# Designing a nanobody against NinG

The starting design is a nanobody directed at the NinG protein of Chryseobacterium.

Target sequence: MITAELRSKYKGRSIESLIDTLQKLVNAKVRKRDSKDGYFICISCDEMKPVQQMNAGHYFAKEFYKSVRFDLDNMHGQCVRCNKYLSANLIPYRSNLLLKIGEHRLRQLEQKAALKNFKFSRDFLIEQIEKYKHEKY

Starting binder: EVQLVESGGGLVQPGGSLTLSCAASGSIFSNNYMAWYRQAPGKKRELVAGINYAGSTYYMDSVKGRFTISRDNAKNSVYLQMNSLRAEDTAVYYCAAFNREDIPTFDYWGQGTLVTVSS

Predicted structure:
């Protein structure tokens, strides 16, 4: 629920700027969640790698699946090679995602991703930004 | 229920070698990552080496080229070959197993085996 005060706080910001801000906050959350002792396990290749090689990789591509773009079940630690050079390496991504979050959460994610014509409102973005700012770590 | 038992620790001179072994019982070994951690007195426990079921390995920088982690899935065992040992390698070494399940996370630890590198 967005107050007039919160809406005013962001009034000079474009939708694109709000999306970028929210993406950075969600990426930081994913990186914290998926790392341990300076390493992570790539969701696609299943290799242990240093956190310096970690991206917050999307299973359902953020460009086509806006309804799940900021969904934490849709974003996992993924090494640079799999994310950038293997076009997200999605077949093993799905297999490992099933093991990581289980069948029920994966089905819920798939149902949410199938939602057509989702659009980001300013109020939605502001609400999500405020949520993640207060949840830090 | 997984139980991990380490062996192979002991006293060794600088430049020497030791092989640590870890036997796992009763586990779903195919879903588990295996790792060796170590803890020196007054220090935080640190990851030394890790290995997934397929044999892909990870090493902390200070042990690369000196330590080799391996596993034998048929024996439910993981090994750490430690060569060119240095005084700073002195620590209690722990075998650990974990899976990728998000919640609950199950971490299993052995009791540890002491490695002392001293002249």

All structures are computed, and each effect on binding is a prediction from the modelled interface, not a measurement. Numbering is sequential along each chain, and residues are the binder's unless assigned to the target.

The binder sits on the target's strands. Tyr33 and Phe98 cover target Ile41, Tyr58 lies across target Tyr39 and Met48 to Pro50, and Tyr33, Asn52 and Arg100 make polar contacts with target Asp46.

## Candidate 1

Alanine goes in place of Glu101, which grazes target Leu99 and Lys100, and isoleucine in place of Asp107, which salt-bridges target Lys36. The binder is predicted to bind more tightly, and both changes are kept. The new side chains only brush the target, but Arg100 gains packing on target Ile43, so the benefit may be indirect.

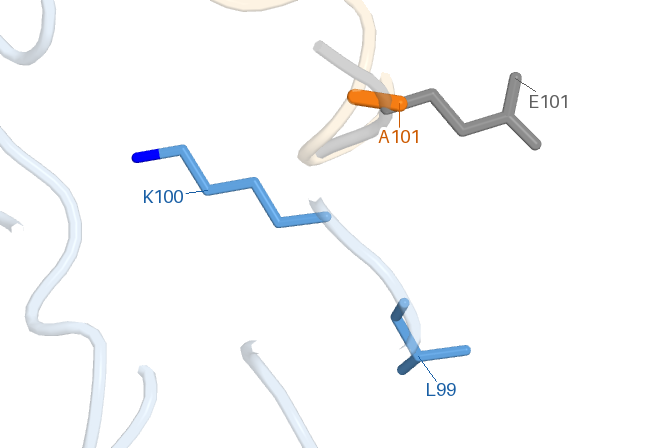
Alanine (orange) in place of Glu101 (gray), near target Leu99 and Lys100 (blue). Dashes in these pictures mark polar contacts in a single prediction; the text goes by what most predictions agree on, which may be fewer bonds.

## Candidate 2

Valine goes in place of Tyr58, which spans the target's strands, and isoleucine in place of Arg100, which salt-bridges target Asp46. The complex is expected to be far less stable, so the pair is dropped. No reliable pose emerges; valine may be too small to cover the tyrosine's patch.

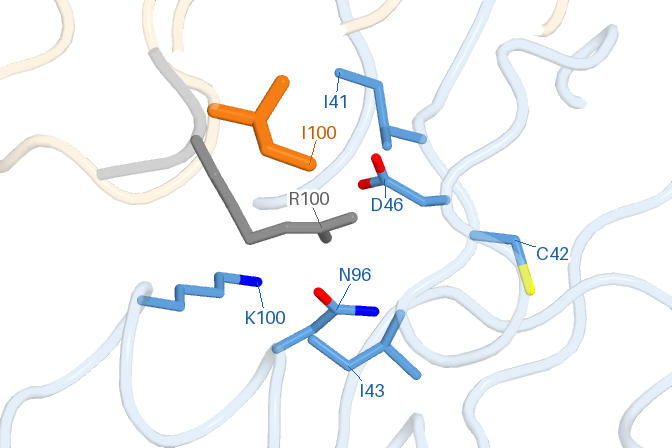
Isoleucine in place of Arg100, overlaid on the earlier pose near target Ile41, Ile43 and Asp46.

## Candidate 3

Arginine goes in place of Ala54, which has no steady contact, and phenylalanine in place of Ile103, which grazes target Arg33. In prediction, this outperforms the best design so far and replaces it. Arg54 salt-bridges target Asp46 and hydrogen-bonds to the backbone of target Cys45, while Phe103 covers target Lys36 and Tyr39 to Ile41. Both charge pairing and broader packing could help.

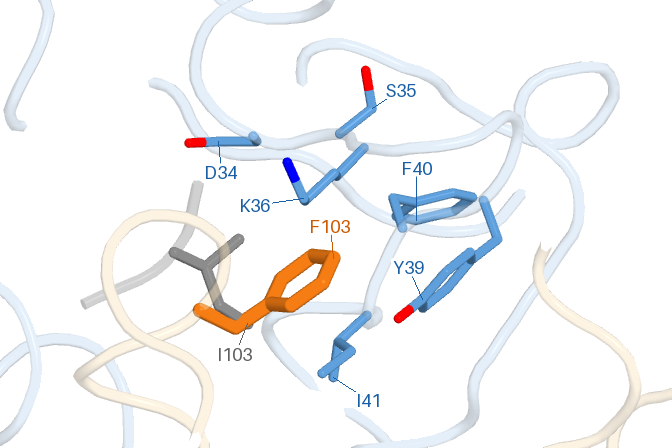
Phenylalanine in place of Ile103, near target Lys36, Tyr39, Phe40 and Ile41.

## Candidate 4

Leucine goes in place of Tyr33, which touches target Ile41, Asp46 and Met48, and asparagine in place of strand-covering Tyr58. This is a far weaker predicted hit than the best design so far. Leu33 retains only target Ile41, and Asn58 only target Met48, suggesting that too much packing is lost.

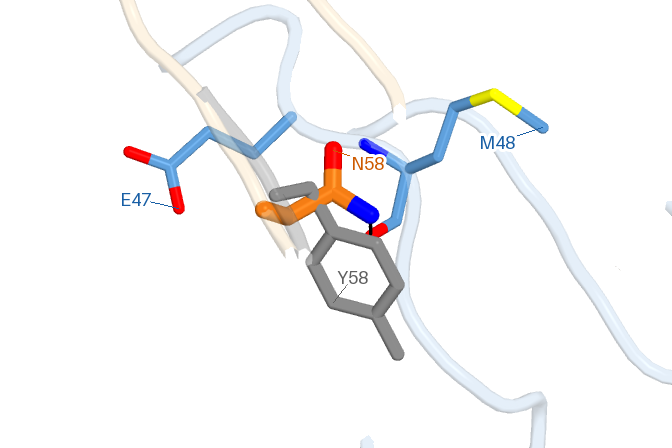
Asparagine in place of Tyr58 near target Glu47 and Met48, with the old binder overlaid on the new pose.

## Candidate 5

Asparagine goes in place of Tyr33 and isoleucine in place of Arg100, both contacting target Ile41 and Asp46. Alanine replaces Ser56, against target Glu47, and glycine replaces Phe106, which lacks steady contact. Predicted binding is looser, and none is kept. Ile100 still packs, but Asn33 scarcely reaches the target, a plausible cost of its short, polar side chain.

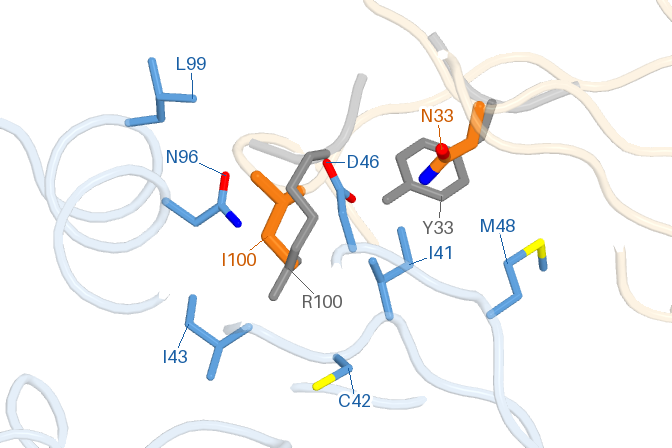
Isoleucine in place of Arg100 and asparagine in place of Tyr33, near target Ile41, Ile43 and Asp46.

## Candidate 6

Aspartate goes in place of Tyr58, on the strands, and leucine in place of Pro104, against target Arg33, Ser35 and Lys36. The complex is expected to be far less stable. There is no dependable pose to explain this, though burying a charge against target Tyr39 and Met48 would probably be costly.

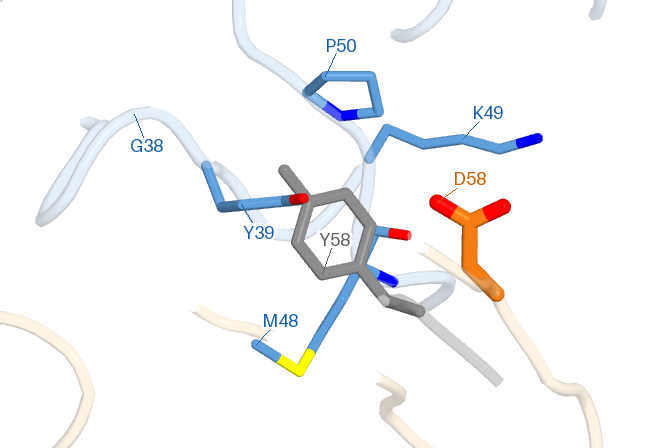
Aspartate in place of Tyr58, near target Tyr39, Met48 and Pro50.

## Candidate 7

Valine goes in place of Tyr33 and serine in place of Arg54, both partners of target Asp46. Arginine replaces Ser56, beside target Glu47, and threonine replaces Pro104, beside target Arg33, Ser35 and Lys36. The set is predicted to underperform the best design so far. The pose shifts, Val33 only skims target Ile41, and Thr104 moves to target Lys32. Arg56's new salt bridge with target Glu47 apparently cannot compensate.

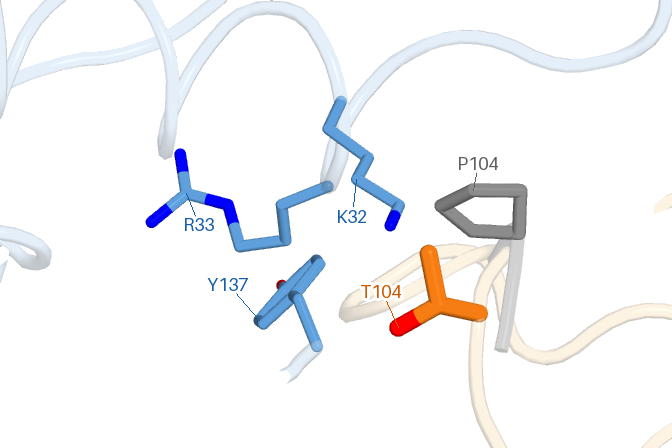
Threonine in place of Pro104 near target Lys32 and Arg33, with the old binder overlaid on the new pose.

## Candidate 8

Leucine goes in place of Tyr33 and methionine in place of Phe103, two rings touching target Ile41. The predicted hit is comparable, so the best design so far stands. Leu33 packs against target Ile41 and Met48, and Met103 against target Ile41. Sizeable hydrophobic side chains may preserve enough coverage here.

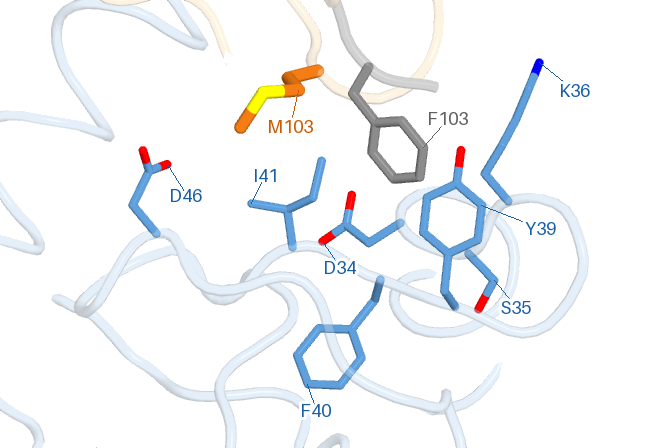
Methionine in place of Phe103, near target Tyr39, Phe40 and Ile41.

## Candidate 9

Phenylalanine goes in place of Tyr53, which hydrogen-bonds to target Asp46, and isoleucine in place of Arg100, which salt-bridges it. Predicted binding is tighter, and both changes carry forward. Phe53 still rests on target Asp46, while Ile100 nestles among target Ile41, Ile43, Asn96 and Lys100. With Arg54 already pairing the aspartate, position 100 may be better used for hydrophobic packing.

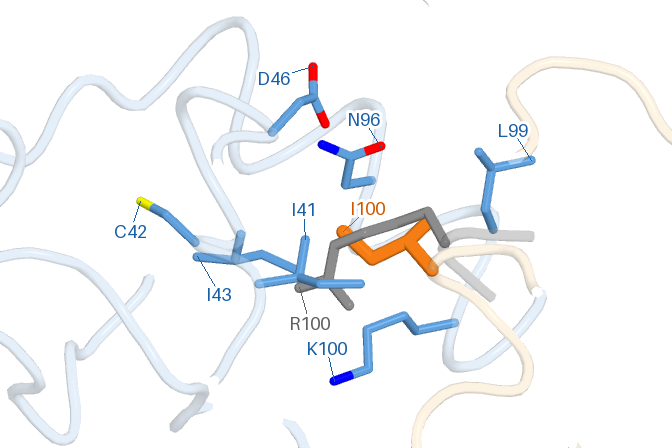
Isoleucine in place of Arg100, near target Ile41, Ile43, Asn96 and Lys100.

## Candidate 10

Tyrosine goes in place of Asn31, which lacks steady contact, and glutamate in place of Pro104, which lines target Arg33 to Lys36. The complex is expected to be far less stable. Tyr31 finds no partner. Glu104 salt-bridges target Arg33 but sits near target Asp34, so repulsion and lost packing probably outweigh the gain.

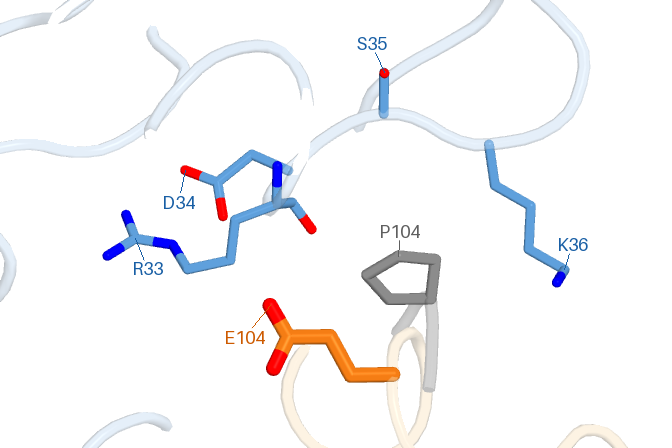
Glutamate in place of Pro104, near target Arg33 to Lys36.

## Candidate 11

Asparagine goes in place of Thr105 and glycine in place of Phe106, neither in steady contact. The candidate roughly matches the best design so far in prediction and is not adopted. The new residues also stay clear of the target, which likely explains the tolerance.

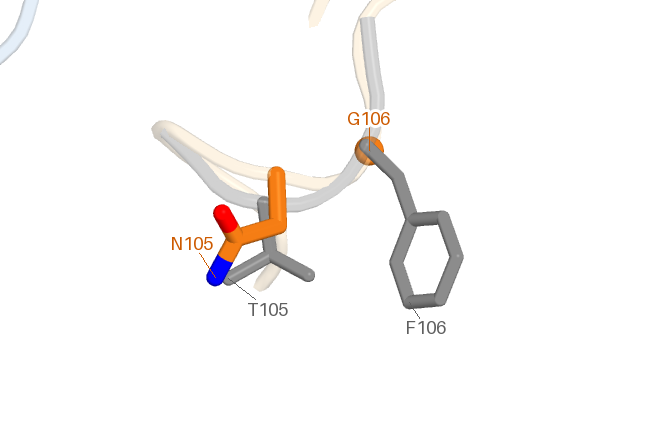
Asparagine in place of Thr105 and glycine in place of Phe106, with no target residue nearby.

## Candidate 12

Threonine goes in place of both Ile28 and Asn99, alanine in place of Thr57, and serine in place of Asp102; none of the originals holds a steady contact. This is a stronger predicted hit and becomes the best design so far. Thr99 grazes target Ile41, Ile100 gains target Leu99, and Phe103 gains target Ser35. The CDR3 loop may settle better, but the contacts single out no one change.

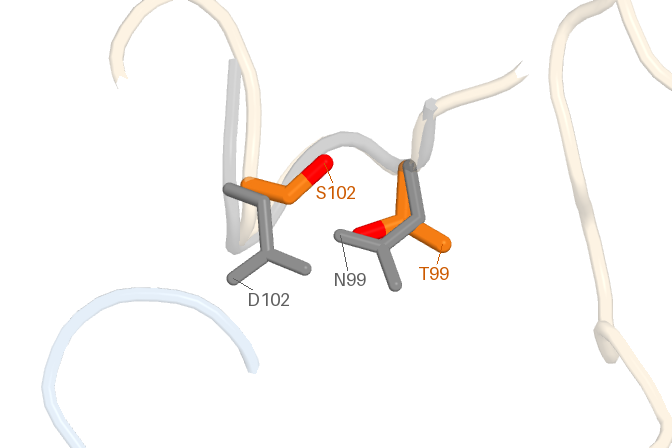
Threonine in place of Asn99 and serine in place of Asp102, with no target residue close enough to draw.

## Candidate 13

Leucine goes in place of Tyr58 and isoleucine in place of Phe103, two rings touching target Tyr39. The binder is predicted to hold less tightly. Leu58 keeps the tyrosine's partners, whereas Ile103 loses target Ser35, Phe40 and Ile41. Reduced surface at either position could be responsible.

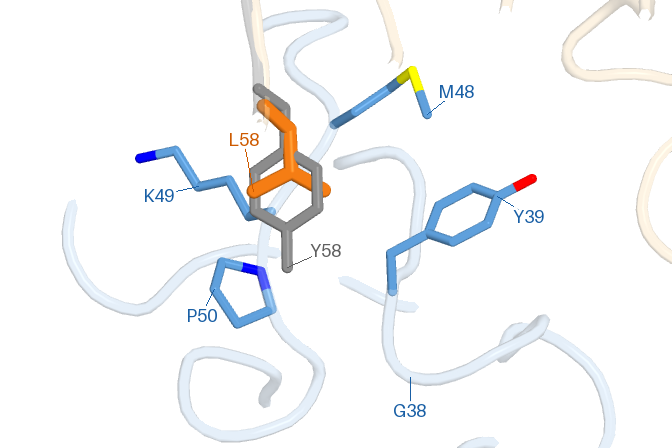
Leucine in place of Tyr58, near target Tyr39 and Met48 to Pro50.

## Candidate 14

Aspartate goes in place of Asn52, which hydrogen-bonds to the backbone of target Asp46, and lysine in place of strand-covering Tyr58. The complex is expected to be far less stable, and its pose is uncertain. Asp52 might repel target Asp46, while lysine lacks a flat packing face.

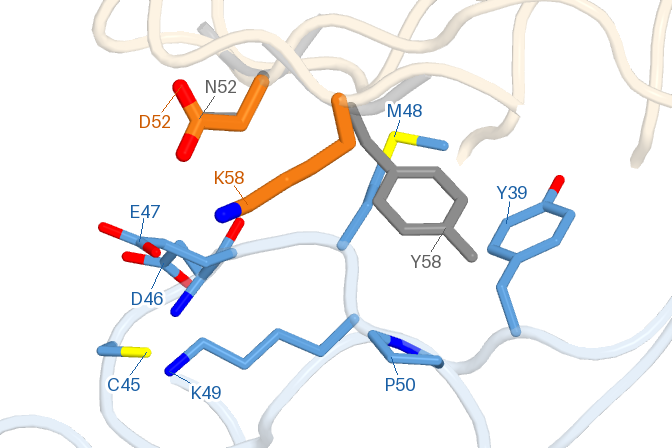
Lysine in place of Tyr58 and aspartate in place of Asn52, overlaid on the earlier pose near target Tyr39, Asp46 and Met48.

## Candidate 15

Alanine goes in place of Gly50, which grazes target Met48, and leucine in place of Tyr58, on the strands. Leucine also replaces Phe53 and phenylalanine replaces Arg54, both partners of target Asp46. The set is predicted to underperform the best design so far. Positions 53 and 54 disengage and Leu58 loses target Lys49 and Pro50, any of which could contribute.

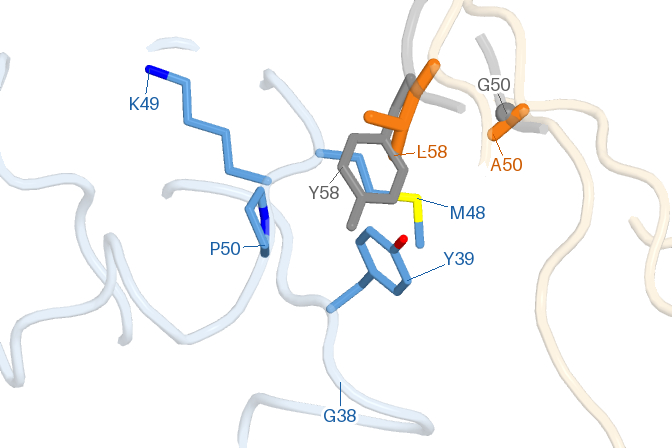
Leucine in place of Tyr58 and alanine in place of Gly50, near target Tyr39 and Met48.

## Candidate 16

Leucine goes in place of Phe98, which covers target Tyr39 and Ile41, and asparagine in place of Pro104, along target Arg33 to Lys36. This is a far weaker predicted hit. Leu98 only brushes its partners, and Asn104 just hydrogen-bonds to the backbone of target Arg33. Lost packing and a more flexible loop are plausible causes.

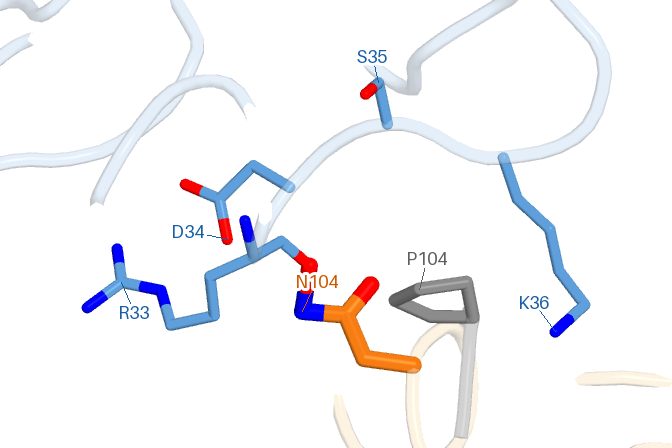
Asparagine in place of Pro104, near target Arg33 to Lys36.

## The resulting design

Candidate 12 is the overall best, predicted to bind far better than the start. It also carries the changes from candidates 1, 3 and 9.

Final binder: EVQLVESGGGLVQPGGSLTLSCAASGSTFSNNYMAWYRQAPGKKRELVAGINFRGSAYYMDSVKGRFTISRDNAKNSVYLQMNSLRAEDTAVYYCAAFTIASFPTFIYWGQGTLVTVSS

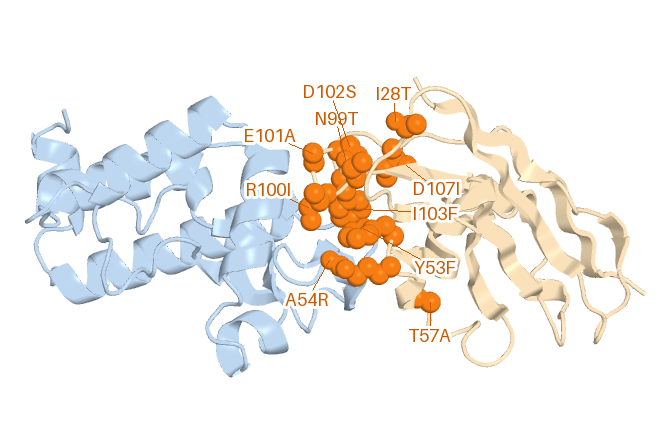
The final complex, with the target pale blue, the binder pale orange and side chains that differ from the start as orange spheres.

## What this target wants

The predictions favor broad hydrophobic coverage of target Tyr39, Ile41 and Met48 by Tyr33, Tyr58, Phe98 and Phe103, although Leu33 and Met103 together are tolerated. They also favor aliphatic Ile100 beside target Ile43 and rigid Pro104 along target Arg33 to Lys36. Target Asp46 is the polar anchor, taking hydrogen bonds from Tyr33 and Asn52 and a salt bridge from positive Arg54.

They disfavor small residues at position 33, stripping target Asp46 of partners, and trading packing for a salt bridge. Every candidate replacing Tyr58 or Pro104 fares worse, so both are best retained, though no candidate tests either position alone.